# Shaping a minibinder against an Lj965 prophage protein

The target is this Lj965 prophage protein sequence: MSITQEEFKYLIGLKKEFKEKDEILLGPSPMTWSRDLNSLNSKDTFIVDFYRGSIEIKKYTFNKRHRTSIVMLRYDSQGRHTNPPGTDERSFDGPHVHIYREGFDAQWAFPISELSLAEDKNMEEVLRKIFNYCNIINYPVIKRSLF

The starting design is a helical minibinder of 71 residues: DRMLRAYIRMKIREVAEFIEEYFSDDERLYREFMRELRRIERELRGGDAREVLRKLKRFAARLEAEQLARQ

Structure prediction before any mutation:
């Protein structure tokens, strides 16, 4: 299911908070986790997925027949990607961010400067910038664990 | 004991990376923390590996607490 660009603009701008207030853990090894987000001013719900150097923010919808989600933003810390035909067809080899565009889902990637990131930022700063971009507020403490 | 010492050396590298990542903008703290880490590393060569691991864990907890306080 796709959404219009105006709908995306609305969703990305909604104030969001983590449903649970547990600390966000960045462990000594790669971890996979998902956290629910609620909108403060609507019934919209979202998910943050953290998976081995990638971070996705998705609009989540459940209906009686199936579960659906729309990837709003995905940060990849590494990897190759070429934007599809019909776009700028730009290629990336390294950090990049996919941002939803009507007609392309999340296949259109952009430089990390779109998140106000400079090169060589740690994963904690990446998370903070993504939260800011997606208007996620009052998020839990981010803790880096060494053991 | 060979495996325990290898594990400790790996963790020392990870602690060094943590110090570089979070404290390199404060030269005094960076030097203080790296000096302590190097002291722990020297103790590993001829010391009790389990005692060194306990020291490293206490030091890591201090680093984590300092990083959180600076958020």
């Amino acid at each position: 299911m796709s959404i219009t660009q105006e709908e995306f603009k609305y969703l990305i701008g909604l104030k969001k908070e983590f449903k649970e207030k547990d600390e966000i853990l960045l462990g000594p090894s790669p971890m996979t986790w998902s956290r629910d987000l609620n909108s403060l001013n609507s019934k919209d719900t979202f998910i943050v997925d953290f998976y081995r150097g990638s971070i996705e923010i998705k609009k989540y919808t459940f209906n009686k027949r199936h579960r659906t989600s729309i990837v709003m933003l995905r940060y990849d810390s590494q990897g190759r990607h070429t934007n599809p035909p019909g776009t700028d067809e730009r290629s990336f080899d390294g950090p990049h961010v996919h941002i939803y565009r009507e007609g392309f889902d999340a296949q259109w990637a952009f430089p990390i400067s779109e998140l106000s990131l400079a090169e060589d930022k740690n994963m904690e700063e990446v998370l903070r910038k993504i939260f800011n971009y997606c208007n996620i507020i009052n998020y839990p403490v981010i803790k880096r664990s060494l053991f | 004991d060979r495996m325990l010492r290898a594990y400790i050396r790996m963790k020392i590298r990870e602690v060094a990376e943590f110090i570089e990542e979070y404290f390199s903008d404060d030269e005094r703290l960076y030097r203080e923390f790296m000096r302590e880490l190097r002291r722990i590393e020297r103790e590993l060569r001829g010391g009790d590996a389990r005692e060194v691991l306990r020291k490293l864990k206490r030091f890591a907890a201090r680093l984590e607490a300092e990083q959180l306080a600076r958020q």

The site centres on the end of the target sequence, where Val141 leads into a strand running from Ile142 to Ser145, followed by Leu146 and Phe147. Nearby are the target's loop residues Glu23, Pro28 and Asn122 and its helical residues Glu124 and Arg128.

Every structure and binding outcome here is an in silico prediction, with nothing measured. Each trial makes mutations in the current lead, the best binder so far, and is compared with it.

## Polar positions on the first and third helices

What happens with E64Q/Q71M, in the binder's third helix and at its tip? The starting design has no reliable placement on the target, so neither Glu64 nor Gln71 has known partners. The pair ranks worse. The variant cannot be placed either, which leaves no structural explanation.

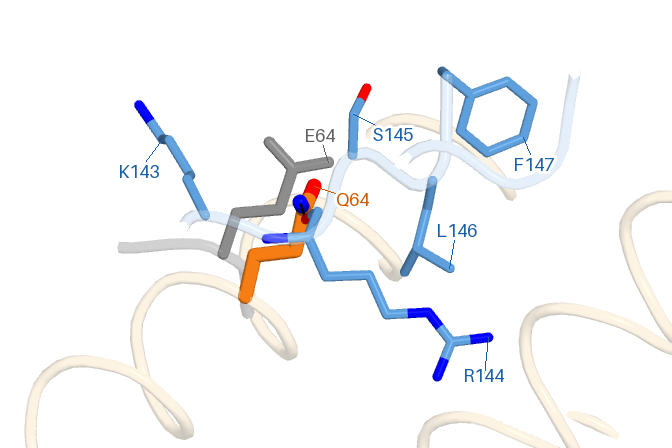
E64Q near target residues Lys143 to Phe147, with the old side chain gray, the new one orange and the target's residues blue. The close-ups each come from a single predicted structure, whose polar contacts are dashed; the text follows the consensus of the predictions, so the two can differ.

How about E14H, in the first helix? Glu14 likewise has no contacts that can be trusted. The mutation is predicted to be neutral. The binding mode remains uncertain with histidine, and the starting design stays the current lead.

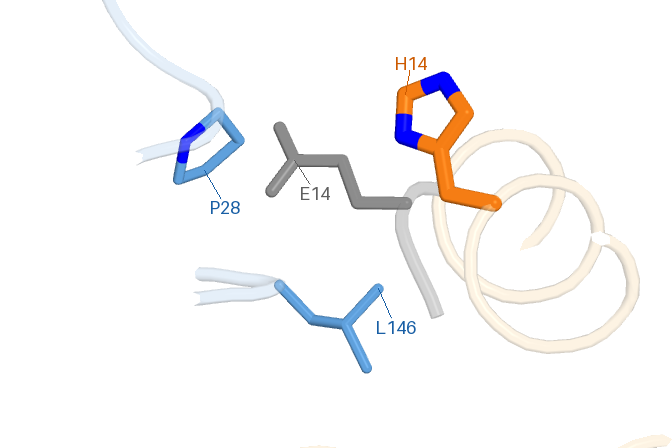
E14H with the target's Pro28 and Leu146.

What does E21D do, further along that helix? It shortens Glu21, whose partners are also unknown, by one carbon while keeping its charge. This variant ranks better and becomes the current lead. A credible complex now appears, with Asp21 resting against the target's Asn122 and forming a salt bridge to Arg144. The shorter side chain may hold its charge in a more suitable spot.

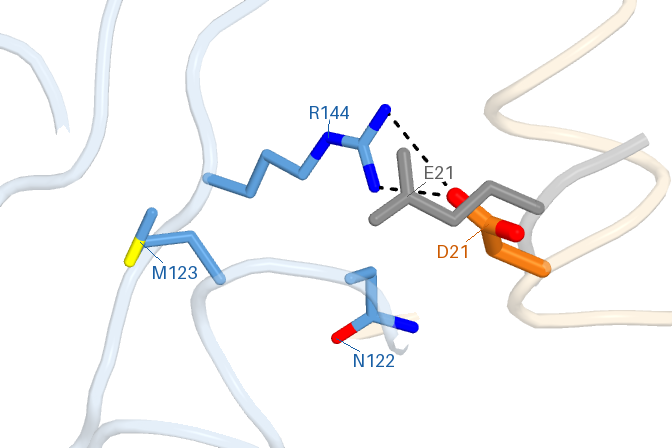
E21D beside the target's Asn122, Met123 and Arg144.

## Along the target's strand

Can threonine stand in at position 64, as E64T? In the current lead, Glu64 lies against the target's Ser145 and hydrogen bonds to the backbone of Leu146. Predicted affinity is lower. The binder loses its defined placement, perhaps because threonine is too short to keep that hydrogen bond.

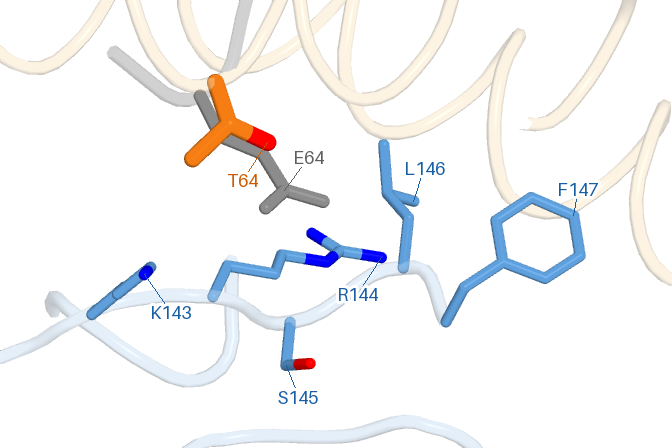
E64T alongside the target stretch from Lys143 to Phe147.

And the combination V15A/E64T? The binder's Val15, in the first helix, presses on the target's Leu146, while Glu64 meets Ser145 and Leu146 as before. The modelled interaction gets much stronger, and both mutations are carried forward.

Ala15 only grazes Leu146. Thr64 sits against the target's Lys143 and hydrogen bonds to the backbone of Arg144, and the binder's Gln67 gains hydrogen bonds to the backbones of Ile142 and Arg144. Since E64T alone ranks worse, its effect depends on V15A, which is not tested by itself. Trimming position 15 may let the strand settle differently against the third helix.

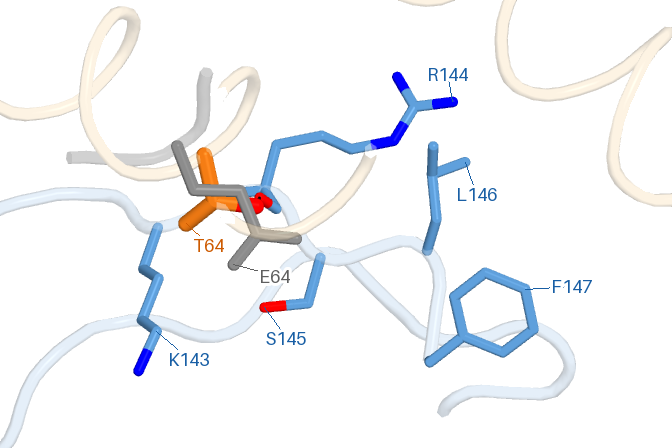
E64T, from V15A/E64T, with target residues Lys143 to Phe147.

## Around Leu146 and Phe147

What comes of placing an aromatic ring in the first helix with K11Y? The binder's Lys11 hydrogen bonds to the backbone of the target's Leu146 and leans on Phe147. The variant ranks far worse, and its position on the target becomes uncertain. Lysine offers a slender carbon chain with a hydrogen bond donor at the end, a combination that a rigid ring probably cannot reproduce here.

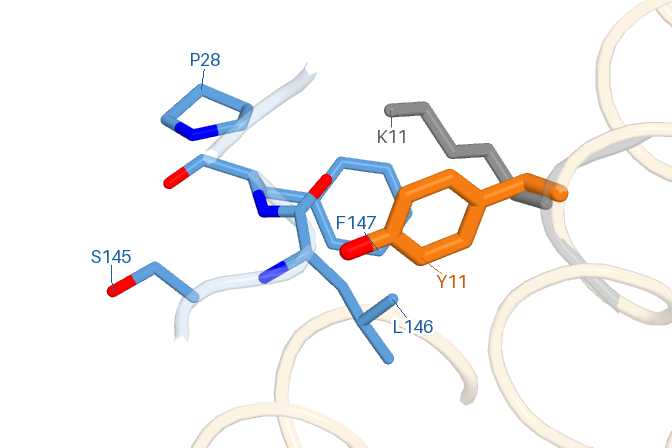
K11Y overlaid on the lead's pose, near the target's Pro28, Ser145, Leu146 and Phe147.

How does K11E/L53A fare? Lys11 touches the target's Leu146 and Phe147, and the binder's Leu53 meets Phe147 from the third helix. The pair is predicted to be strongly deleterious. No dependable complex emerges. Glutamate cannot donate lysine's hydrogen bond and alanine offers the ring less hydrophobic surface, so either or both could be responsible.

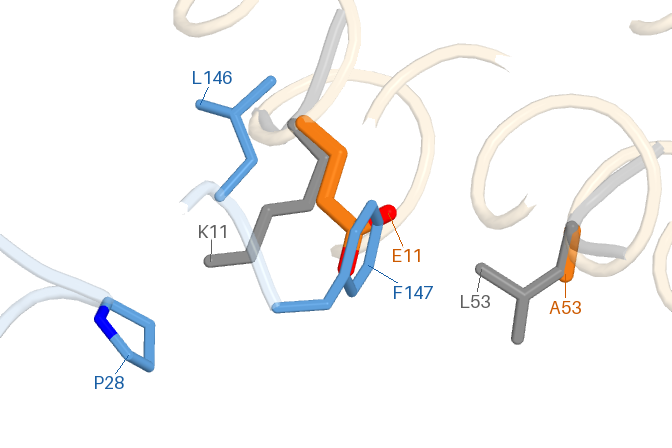
K11E/L53A overlaid on the lead's pose, with the target's Pro28, Leu146 and Phe147.

## Both sides of the strand

Does the length of the acid at position 21 still matter, as tested by D21E? The binder's Asp21 touches the target's Asn122 and pairs with Arg144. Predicted affinity is much lower with glutamate restored. Glu21 keeps both interactions and even adds a hydrogen bond to Asn122, but it comes close to the target's Glu124. Repulsion between these acids plausibly outweighs the gain, which would fit the earlier preference for aspartate.

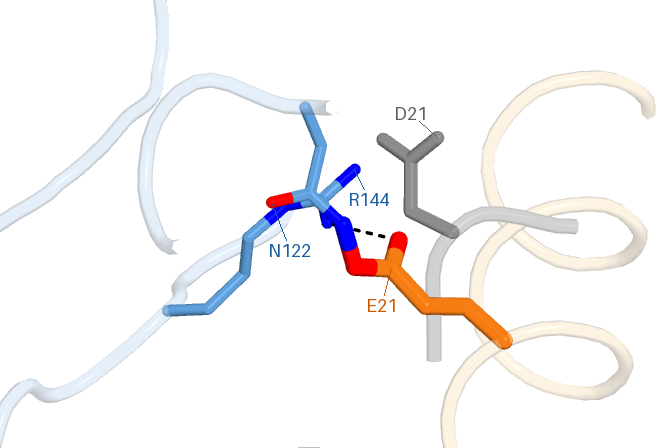
D21E with the target's Asn122 and Arg144.

What is the effect of L68K, near the end of the third helix? The binder's Leu68 rests on the target's Lys143. The modelled interaction gets much weaker, and the binder no longer has a clear placement. Leucine can lie along the carbon chain of Lys143, whereas a second lysine would probably bring like charges together.

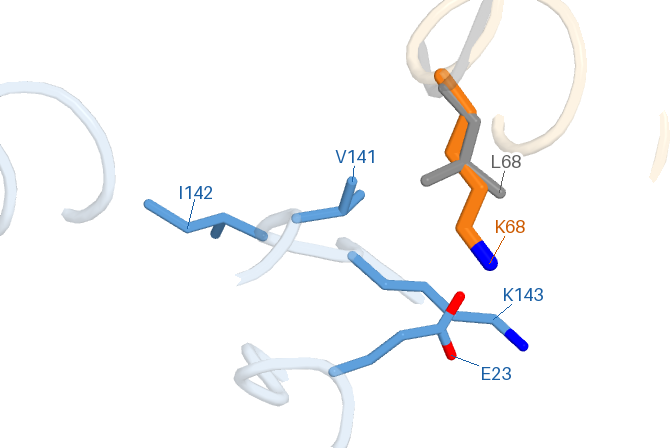
L68K overlaid on the lead's pose, near the target's Glu23, Val141, Ile142 and Lys143.

What if Y22Q swaps a first-helix ring for an amide? The binder's Tyr22 hydrogen bonds to the target's Glu124 and lies against both Glu124 and Arg144. This ranks far worse. No trustworthy pose remains to show why, and the result alone does not establish that the ring is required.

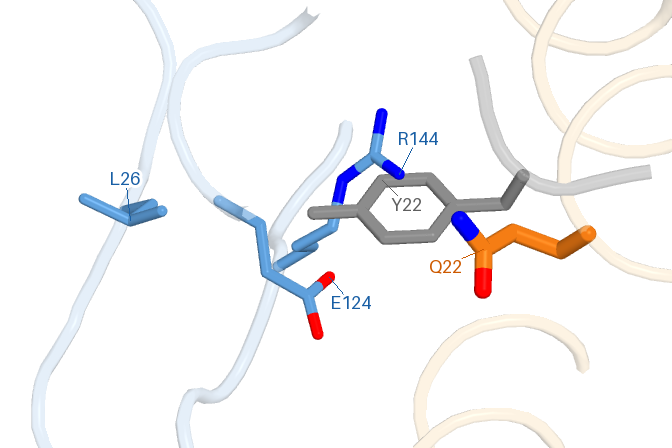
Y22Q with the target's Leu26, Glu124 and Arg144.

## The face of the third helix

How does a larger hydrophobic side chain do in A60L? The binder's Ala60 touches both Leu146 and Phe147 of the target. Predicted affinity falls sharply, and the complex becomes ill defined. Alanine is already in contact with both residues, so leucine probably takes up room they need.

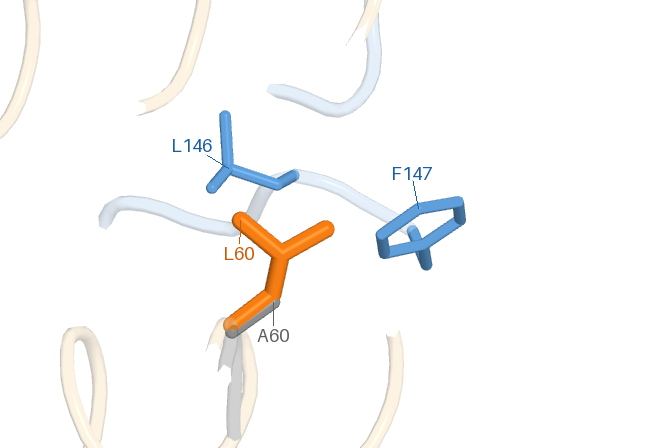
A60L overlaid on the lead's pose, beside the target's Leu146 and Phe147.

What about K57N/L68M, two mutations along this helix? The binder's Lys57 lies on the target's Phe147, and Leu68 on Lys143. Together they rank far worse. The binder adopts another pose, with Asn57 just brushing the target's Gln107 and Met68 meeting Asp49, Tyr51, Ser54, Ile55 and Glu56. Weaker packing at the original site may explain the move, though the two mutations cannot be separated.

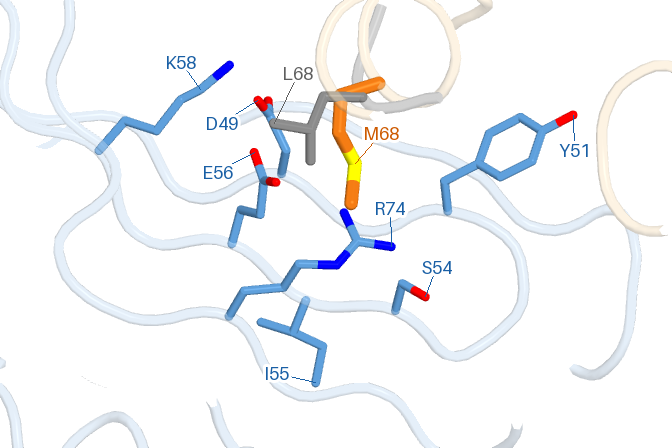
L68M with the earlier binder overlaid on the variant's pose, near the target's Asp49, Tyr51, Ser54, Ile55 and Glu56.

What happens when A15E/Q67R adds a pair of charges? The binder's Ala15 lightly touches the target's Leu146, and Gln67 hydrogen bonds to the backbones of Ile142 and Arg144. The modelled interaction weakens greatly, leaving no reliable pose. Glu15 would put bulk and charge beside a leucine, while Arg67 may fit the strand poorly and repel its basic residues. Either could account for the loss.

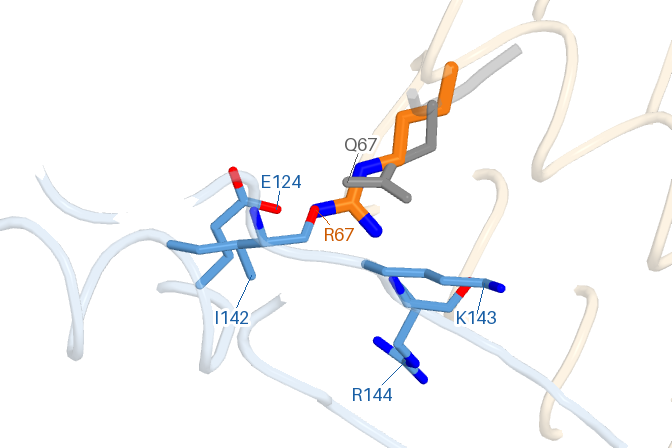
Q67R overlaid on the lead's pose, with the target's Glu124, Ile142, Lys143 and Arg144.

Can an uncharged chain serve at position 57, through K57M? The binder's Lys57 rests against the target's Phe147. The mutation is predicted to be highly deleterious, and the placement is again uncertain. Methionine keeps a long, flexible side chain, so the missing positive charge may be the cause. Such a charge could interact with the aromatic ring or the carboxylate that ends the modelled chain.

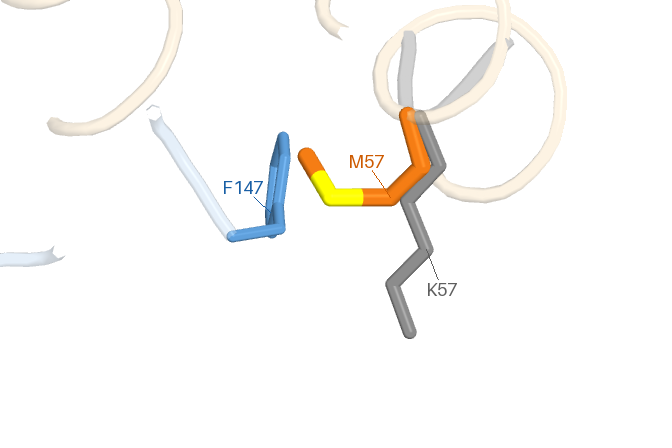
K57M overlaid on the lead's pose, next to the target's Phe147.

## Beside Glu124 and Phe147

What does a small polar residue do in Y22S? The binder's Tyr22 still hydrogen bonds to the target's Glu124 and touches Glu124 and Arg144. The variant ranks better and becomes the current lead.

Ser22 has only glancing contact with Glu124, but other binder residues gain packing: Asp21 and Gln67 against Arg144, and Leu68 against Val141. Removing the ring may let these neighbours draw closer. Glutamine might be too long to free that space while lacking tyrosine's packing, which would reconcile the two results.

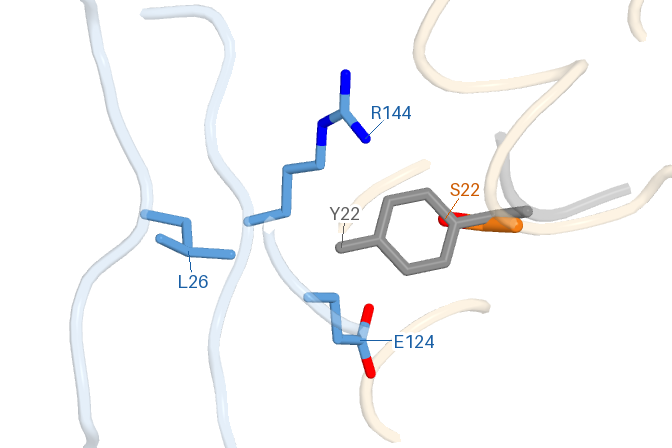
Y22S with the target's Leu26, Glu124 and Arg144.

How does K57R compare, keeping the positive charge in a different shape? The binder's Lys57 is still lying on the target's Phe147. Predicted affinity is lower, so lysine stays. Arg57 also packs against Phe147, and the contacts do not explain the difference. The loss is milder than with methionine, consistent with charge helping, although the two start from different leads.

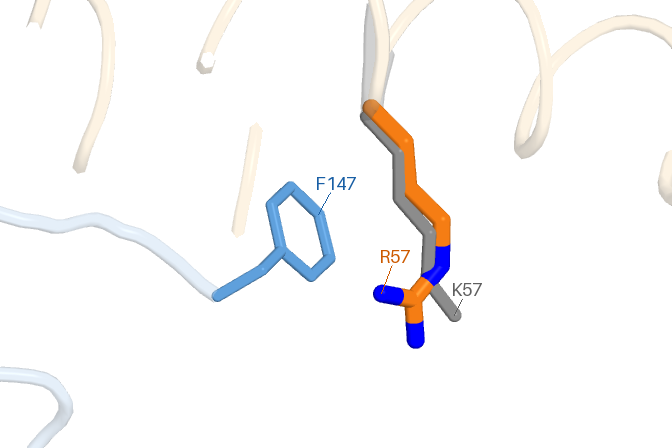
K57R beside the target's Phe147.

## What this target asks of a binder

The best design carries V15A/E21D/Y22S/E64T. It ranks far better than the start and has a confidently predicted interface.

Its sequence is: DRMLRAYIRMKIREAAEFIEDSFSDDERLYREFMRELRRIERELRGGDAREVLRKLKRFAARLTAEQLARQ

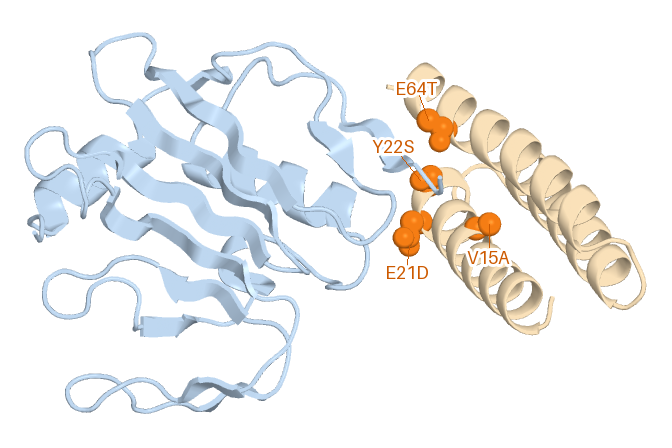
The whole final complex, with the target pale blue, the binder pale orange and the side chains that differ from the start as orange spheres.

The predictions favor a close-fitting pocket for the target's Leu146 and Phe147. The binder's Tyr7, Lys11, Leu53, Leu56, Lys57 and Ala60 surround Phe147, while Phe18 and Ala60 touch Leu146. Lysine is preferred at 11, where it also bonds to the target backbone, and at 57, and a small alanine is preferred at 60.

Along the strand, they favor uncharged polar residues that can hydrogen bond to the target backbone: Thr64, provided Ala15 accompanies it, with Gln67 and Gln71. These glutamines also reach the target's Glu124 and Arg128, respectively, and the hydrophobic Leu68 covers Val141 and Lys143. Near the target's Arg144, the model prefers the short acid Asp21 with a small Ser22 beside it. Tyr7, Phe18 and Leu56 are never varied, and Leu53, Gln67 and Gln71 change only in pairs, so their roles rest mainly on modelled contacts.

The predictions argue against added bulk at binder positions 11 and 60, a longer acid at 21, glutamine at 22, replacing Lys57, and a lysine at 68 facing the target's Lys143.